Biochemist: The target is a bacterial cytosolic protein, or possibly one domain of it: MMSGTHKHRKNIVNRLARIEGHVRAVKQMAQEDRDCGDLLIQLAAIRSALDNCGKLILKDHLEGCVMEAVRNSDEAVVVKLNEAIDKYIK

The starting antibody Fv, numbered sequentially along each chain, is: VH: QITLKESGPTLVKPTQTLTLTCTFSGFSLSDAGVILSWIRQPPGKALEWLASISFVDQTYNNPSLKSRLTVTKDTSKNQVVLTMTNMDPVDTATYYCARGYEKGGDFQGFDIWGQGTLVTVSS VL: DIQMTQSPSSLSTSVGDRVTITCRASQDIDNQLAWYQQKPGKAPKLLIYAASTLQSGVASRFSGSGSGTDFTFTISSLQPEDVATYFCQQGMDDPLTFGQGTKLEIK

Computed backbone of the complex, before any changes:
């Protein structure tokens, strides 16, 4: 487990729980031979939820790294990192 | 057309159990991202979220009330039921059911609300 | 729990004026904030979600901005039908929490 500030941990856990339940629901749909289009719509929704969960995890981790860099008095690195994150994530 | 309607008793005595039913139409609780929630508003006060049931049947309860709340659904009747035990006069409020929606796991607000039902807890 | 603090608690202003209401979250909620309008005796109505996205069917004079902890709701030109109480609500963490409301009146 990576150490650092995890200010959104409760939200991340809840997102993962919903994704887990959603995957279980799609598995059931597939076992019931549900329409292929319906399955794909659900899989796309699951993929979007995973992507957003991962972005939040990454954001929390990077903010923790930035706070440690500030504690070590390297503020120029913090500014450049935040700019790169803003450009990349947008 | 999407609708939600709360039903149940309007007067309960202290210590009794409140059972409220939300009857809905125009959508499925299994639609991806759908969350059905119970929210209350004491007279003249802020809204307070009570509980939710998600499209994958996960339930979430307000921790301050967790032991008192149960949310269940009856898919055959398009209903979600809130049970709240040990009612007290401070629980007097208008109780709403509301539909929430999430996209990519991000909350999109409660876009459809029932009209609400006032529940008075009094001797 | 994430506390939502609105300012002001009440506001009285004139038709045509610009109205600004602020909402502060006790911790970072990214853009997971919604704004609601509630008229007396009625259920809340969703106006804005994701901090700045206007709900379908809502008049364009309503807008929202902000991210993180500080959020702003604006009515660009107040209309008589906008008399209501306005609430913010965070959707980031359980328990979901609402601001205490801002009662808007016309002089």
């Amino acid at each position: 487990m990576m150490s650092g500030t995890h200010k959104h941990r409760k939200n991340i856990v809840n997102r993962l729980a919903r994704i887990e339940g959603h995957v279980r629901a799609v598995k059931q749909m597939a076992q019931e031979d549900r329409d292929c289009g319906d399955l794909l719509i659900q899989l796309a929704a699951i993929r979007s939820a995973l992507d957003n969960c991962g972005k939040l995890i990454l954001k929390d981790h990077l903010e923790g790294c930035v706070m440690e860099a500030v504690r070590n008095s390297d503020e120029a690195v913090v500014v450049k990192l935040n700019e790169a994150i803003d450009k990349y994530i947008k | 057309q999407i609708t939600l309607k709360e039903s149940g008793p309007t007067l309960v005595k202290p210590t009794q159990t409140l059972t409220l039913t939300c009857t809905f139409s125009g959508f499925s609780l299994s639609d991806a991202g759908v969350i059905l929630s119970w929210i209350r508003q004491p007279p003249g006060k802020a809204l307070e979220w009570l509980a939710s049931i998600s499209f994958v049947d996960q339930t979430y309860n307000n921790p301050s009330l967790k032991s008192r709340l149960t949310v269940t659904k009856d898919t055959s009747k398009n209903q979600v039921v809130l049970t709240m035990t040990n009612m007290d006069p401070v629980d007097t409020a208008t109780y709403y059911c509301a539909r929430g929606y999430e996209k990519g796991g991000d909350f999109q607000g409660f876009d459809i609300w029932g009209q609400g039902t006032l529940v008075t807890v009094s001797s | 729990d994430i506390q939502m603090t609105q300012s002001p608690s009440s506001l009285s202003t004139s038709v045509g004026d610009r109205v600004t209401i602020t909402c502060r979250a006790s911790q970072d909620i990214d853009n997971q904030l919604a704004w609601y309008q509630q008229k007396p005796g009625k259920a809340p109505k969703l106006l804005i979600y994701a901090a700045s996205t206007l709900q379908s069917g809502v008049a364009s004079r309503f807008s929202g901005s902000g991210s993180g902890t500080d959020f702003t709701f604006t009515i660009s030109s107040l209309q008589p039908e906008d008399v209501a109480t306005y609430f913010c609500q965070q959707g980031m963490d359980d328990p979901l929490t609402f601001g205490q409301g801002t009662k808007l009146e016309i002089k």

All the structures and outcomes here are computed predictions, not measurements.

How does VH Gly104→Ile fare against the target compared with the starting design?

Structural biologist: It is predicted to fare far worse. VH Gly104, in CDR-H3, hydrogen-bonds through its backbone to target Asn52, and with isoleucine the antibody cannot be placed reliably. A side chain that branches so near the backbone may not suit this loop. The start remains the working design.

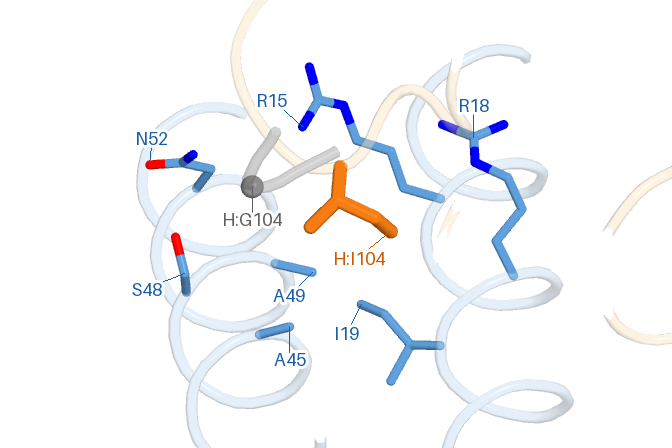
VH Gly104→Ile overlaid on the earlier pose near target Ser48, Ala49 and Asn52, with the old side chain gray, the new one orange and target residues blue. Throughout, dashed lines are the polar contacts of just the one model drawn; some don't hold up in repeat predictions, and the text doesn't count them.

Biochemist: True or false: VH Phe55→Arg would favor binding.

Structural biologist: False; it is predicted to disfavor binding. The CDR-H2 phenylalanine rests against target His22, whereas the arginine variant has no dependable pose. A positive charge may be unwelcome along a target helix already carrying Arg15 and Arg18.

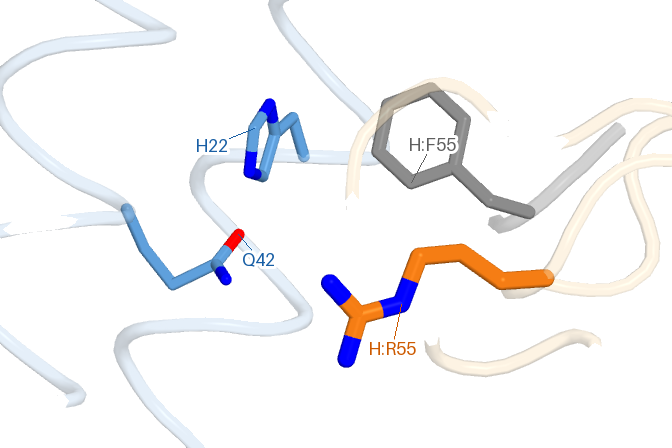
VH Phe55→Arg overlaid on the earlier pose, with target His22 and Gln42.

Biochemist: Is binding enhanced by VH Val56→Asn + VH Asp106→Trp?

Structural biologist: No, predicted binding is diminished. VH Val56 in CDR-H2 lies against target Gly21 and His22, and VH Asp106 in CDR-H3 forms a salt bridge with target Arg15. The candidate's placement is uncertain. Losing either the nonpolar fit or the charge pair could hurt, but their effects cannot be separated.

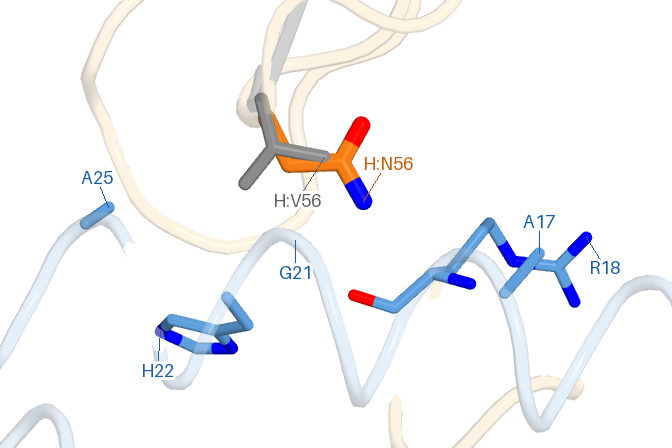
VH Val56→Asn overlaid on the earlier pose, with target Gly21, His22 and Ala25.

Biochemist: How does binding shift, if at all, with VH Tyr60→Phe?

Structural biologist: It shows no real shift in the prediction. This CDR-H2 tyrosine only grazes target Asn14 and Arg18, while phenylalanine settles against that arginine. The hydroxyl seems dispensable, but removing it brings no advantage, so tyrosine stays.

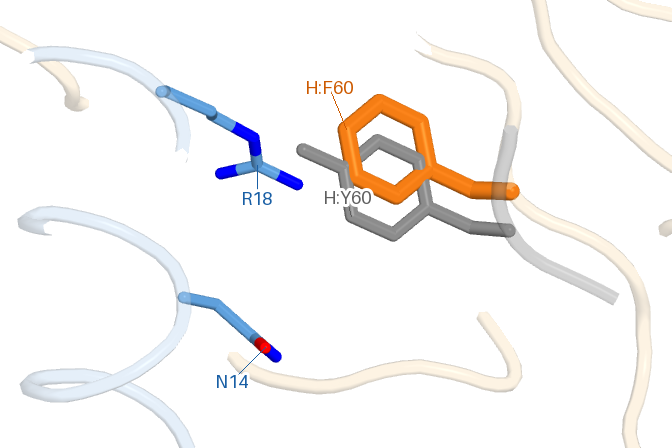
VH Tyr60→Phe with target Asn14 and Arg18.

Biochemist: After VH Gly104→Tyr, does the antibody attach better?

Structural biologist: No, it is expected to attach about as before. Tyrosine keeps the backbone bond to target Asn52 and lies against target Ala45 and Ser48. VH Asp106 gains a hydrogen bond to target Asn52, and VL Asp28 a salt bridge to target Lys59, without net benefit. Since a large ring fits, isoleucine's problem is probably shape more than size.

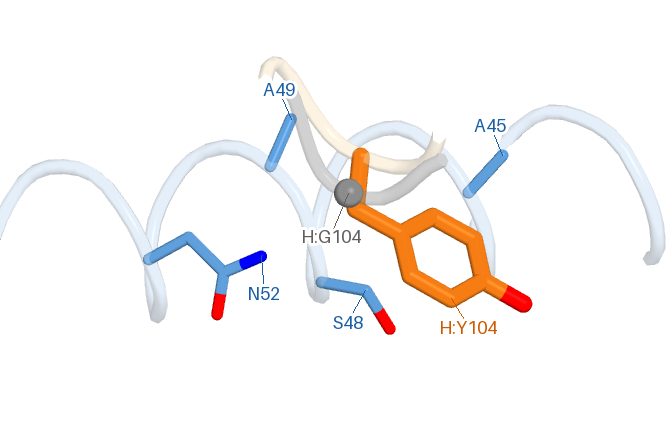
VH Gly104→Tyr with target Ala45, Ser48 and Asn52.

Biochemist: How does VH Glu102→Ser + VH Lys103→Asp fare against the working design?

Structural biologist: About equally, by prediction. In CDR-H3, serine gives up glutamate's packing and salt bridge with target Arg18, while VH position 103 only brushes target Asn52 either way. VH Gly105 also loses its bond to target Arg18. Packing may compensate: VH Tyr60 meets that arginine, and VH Val56 trades target Gly21 for Ala25. Neither edit is kept.

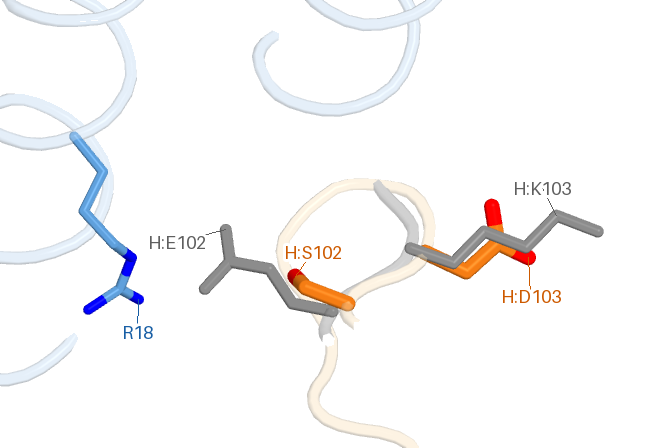
VH Glu102→Ser + VH Lys103→Asp with target Arg18.

Biochemist: True or false: VH Gly104→Ser would favor binding.

Structural biologist: False; predicted binding is unaffected. Serine retains the backbone bond to target Asn52, and it touches and hydrogen-bonds to target Ser48. That gain may be offset by the loss of hydrogen bonds from VH Gln58 to target Ala17 and from VH Gly105 to target Arg18.

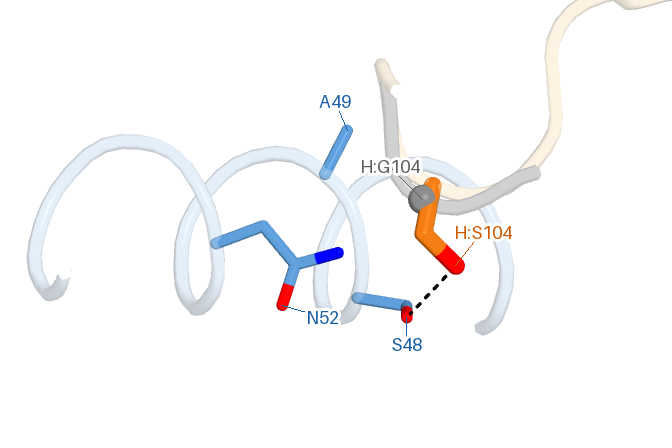
VH Gly104→Ser with target Ser48, Ala49 and Asn52.

Biochemist: Is binding enhanced by VL Asp28→Leu?

Structural biologist: No, computed binding is essentially unaltered. This CDR-L1 aspartate sits against target Lys7 and His8, pairing with the lysine's charge, but it is also near the negative target Glu63. Leucine only skims these residues, so attraction and repulsion may disappear together. Elsewhere, contacts form with target Arg18 and are lost at target Ala17 and Asn11.

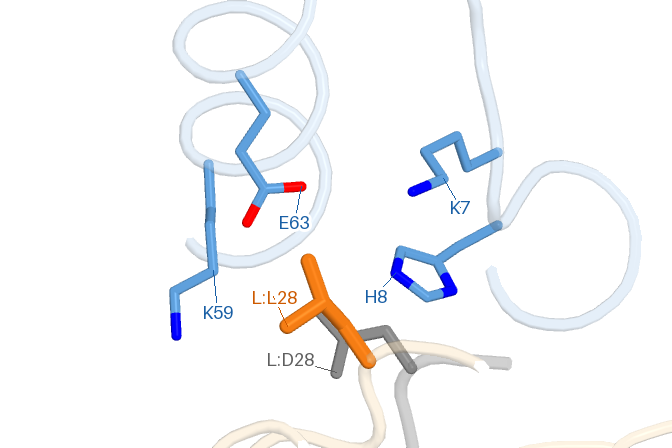
VL Asp28→Leu with target Lys7, His8 and Glu63.

Biochemist: How does binding shift, if at all, with VL Asp30→Leu?

Structural biologist: Predicted binding shifts upward, and this becomes the working design. The CDR-L1 aspartate forms a salt bridge with target Lys59, whereas leucine lightly touches target His8 and Leu56. VH Val56 also gains packing against target Ala25, and VH Tyr60 against target Arg18. Leucine's faint contacts hardly explain the gain, though a partly nonpolar patch may prefer a neighbor that sheds water more easily than aspartate.

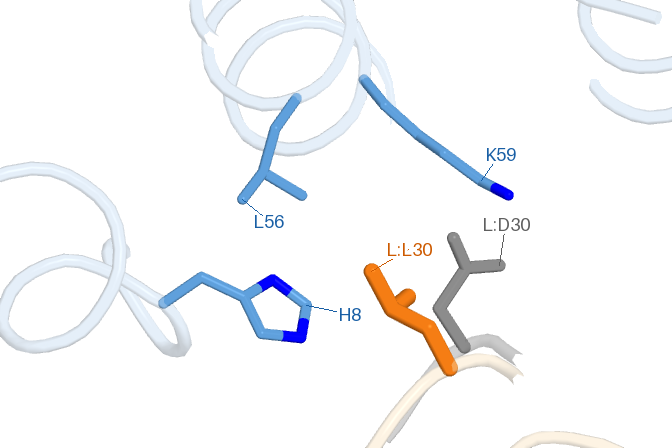
VL Asp30→Leu with target His8, Leu56 and Lys59.

Biochemist: After VH Phe55→Leu, does the antibody attach better?

Structural biologist: No, it is modelled as attaching about as before. The ring's packing against target His22 gives way to glancing contacts with target Ala25, Met29 and Gln42, and VH Gln58 loses its bond to target Ala17. Set beside the arginine result, this suggests that nonpolar character matters more here than the ring itself.

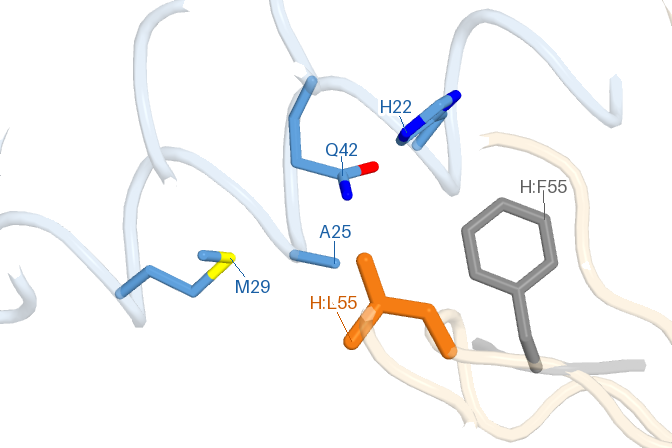
VH Phe55→Leu with target His22, Ala25, Met29 and Gln42.

Biochemist: How does VL Asn31→Asp fare against the working design?

Structural biologist: It is predicted to fare about equally. Neither side chain at this CDR-L1 position keeps a consistent contact with the target, so the added charge probably has little to act on.

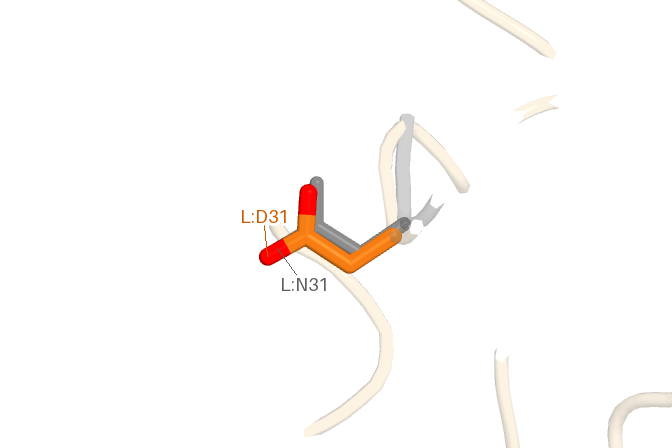
VL Asn31→Asp, with no target residue near enough to be drawn.

Biochemist: True or false: VH Gly105→Lys would favor binding.

Structural biologist: False; it is expected to disfavor binding. This CDR-H3 glycine bonds through its backbone to target Arg18. Lysine instead lies along target Arg18, Ile19 and Ala49 and hydrogen-bonds to target His22. Among other rearrangements, target Arg18 loses its salt bridge with VH Glu102 and gains one with VL Asp94. Placing a positive charge near the target's arginines may cost more than the new contacts return.

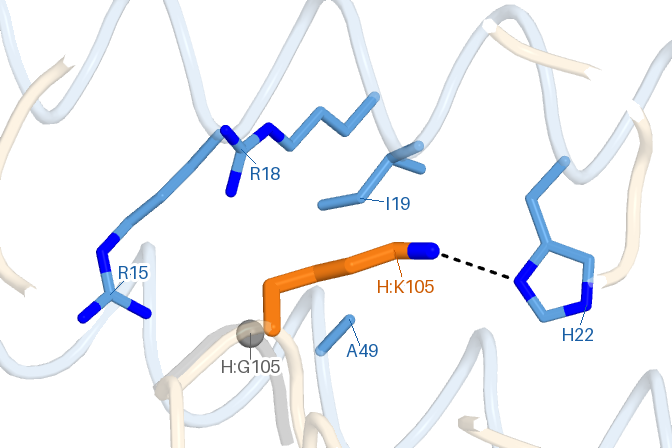
VH Gly105→Lys with target Arg15, Arg18, Ile19, His22 and Ala49.

Biochemist: Is binding enhanced by VH Phe55→Tyr + VH Gly105→Asp?

Structural biologist: No, it is diminished in the prediction. Tyrosine stays against target His22 and adds a hydrogen bond to it. Aspartate meets target Ala49 but lacks glycine's bond to target Arg18, and VH Val56 loses touch with target Gly21. A carboxylate tucked in without a salt bridge could be costly, though neither edit is tested alone.

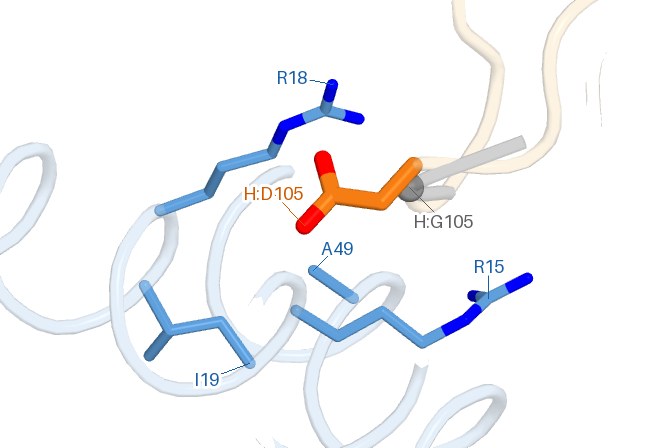
VH Gly105→Asp with target Arg15, Arg18, Ile19 and Ala49.

Biochemist: How does binding shift, if at all, with VL Met92→Tyr + VL Asp94→Glu?

Structural biologist: It is predicted to shift upward, and both CDR-L3 edits join the working design. Tyrosine preserves methionine's packing against target His8 and Asn11 and the backbone bond to that asparagine, while adding a hydrogen bond to the histidine. Glutamate loses aspartate's backbone bond to target Lys10 and makes only faint contacts. VL Leu30 now nestles against target His8 and Leu56. A closer fit around the histidine is a plausible reason, but the credit belongs to the pair.

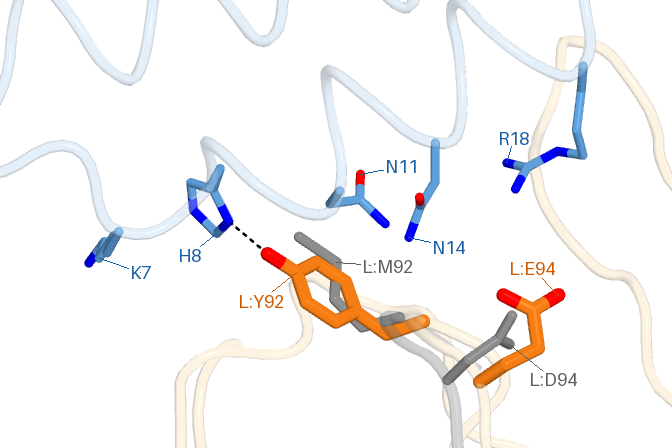
VL Met92→Tyr + VL Asp94→Glu with target His8, Asn11, Asn14 and Arg18.

Biochemist: After VH Glu102→Gln, does the antibody attach better?

Structural biologist: No, predicted attachment is about as before. Glutamine replaces the salt bridge to target Arg18 with a hydrogen bond and packing. As the earlier serine candidate also suggests, a negative charge seems optional here. Glutamate stays.

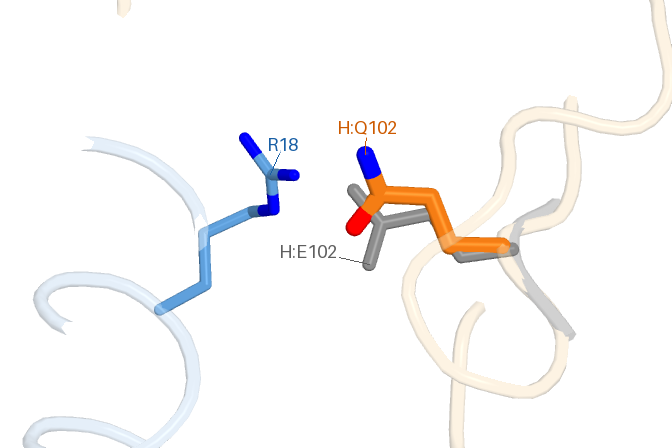
VH Glu102→Gln with target Arg18.

Biochemist: How does VH Gly105→Leu fare against the working design?

Structural biologist: About equally in the prediction, so glycine stays. Leucine exchanges the backbone bond to target Arg18 for packing against target Arg15, Arg18, Ile19 and Ala49. Other VH residues gain hydrogen bonds to target Arg18 and Asn52, while VL Asp93 loses packing against target Asn11. There appears to be room here, which points to charge as the likelier difficulty in the lysine and aspartate candidates.

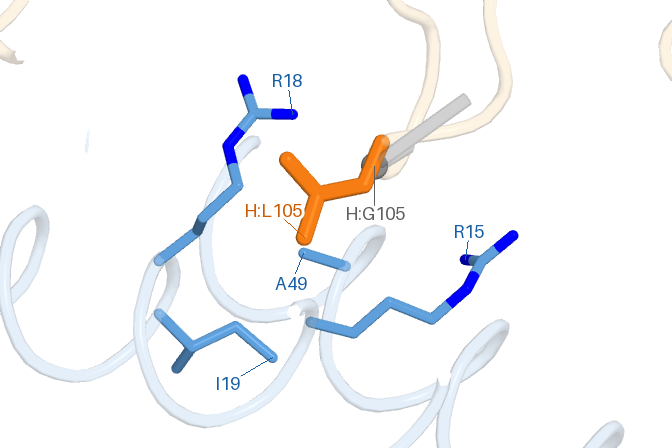
VH Gly105→Leu with target Arg15, Arg18, Ile19 and Ala49.

Biochemist: True or false: VH Ala32→Leu would favor binding.

Structural biologist: True, according to the prediction, and the edit is kept. This CDR-H1 alanine scarcely reaches target Gln42, whereas leucine extends to rest on target Ala45. The longer nonpolar side chain probably covers helix surface that alanine leaves open.

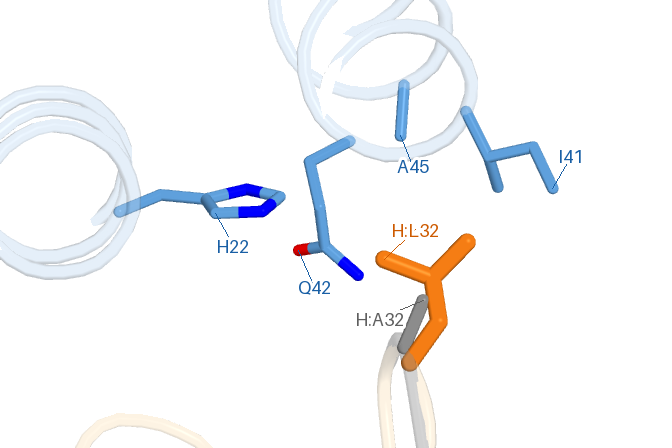
VH Ala32→Leu with target Ile41, Gln42 and Ala45.

Biochemist: Which design comes out best overall?

Structural biologist: The one carrying VH Ala32→Leu + VL Asp30→Leu + VL Met92→Tyr + VL Asp94→Glu. Its predicted binding is far better than the start's, with moderate confidence in the modelled interface.

Its sequence is: VH: QITLKESGPTLVKPTQTLTLTCTFSGFSLSDLGVILSWIRQPPGKALEWLASISFVDQTYNNPSLKSRLTVTKDTSKNQVVLTMTNMDPVDTATYYCARGYEKGGDFQGFDIWGQGTLVTVSS VL: DIQMTQSPSSLSTSVGDRVTITCRASQDILNQLAWYQQKPGKAPKLLIYAASTLQSGVASRFSGSGSGTDFTFTISSLQPEDVATYFCQQGYDEPLTFGQGTKLEIK

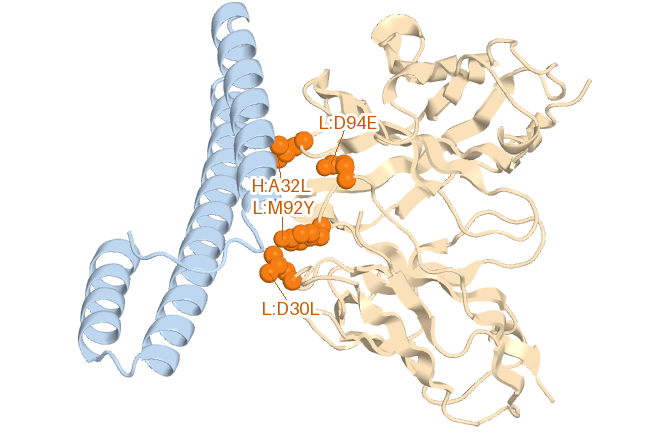
The final complex, with the target pale blue, the antibody pale orange and side chains that differ from the start as orange spheres.

Biochemist: What does this target want from a binder?

Structural biologist: The predictions favor nonpolar packing around a polar CDR-H3. That means leucine at VH 32 against target Ala45, leucine at VL 30 against target His8 and Leu56, and VH Phe55 and Val56 by target His22, with leucine tolerated at VH 55. They also favor VL Tyr92, which can both pack and hydrogen-bond at target His8 and Asn11, at least when accompanied by VL Glu94.

In the modelled polar network, VH Asp106 pairs with target Arg15, and VH Glu102 with target Arg18, where glutamine serves about equally. The backbones of VH Gly104 and Gly105 bond to target Asn52 and Arg18, respectively. VH Gln58 bonds to the backbone of target Ala17, VL Asp28 pairs with target Lys7, and VL Asp93 bonds to target Asn11.

The predictions argue against isoleucine at VH 104, arginine at VH 55, lysine and possibly aspartate at VH 105, and the combination of VH Asn56 with VH Trp106. Extra contacts alone are a poor guide, since several candidates gain them with no improvement in predicted binding.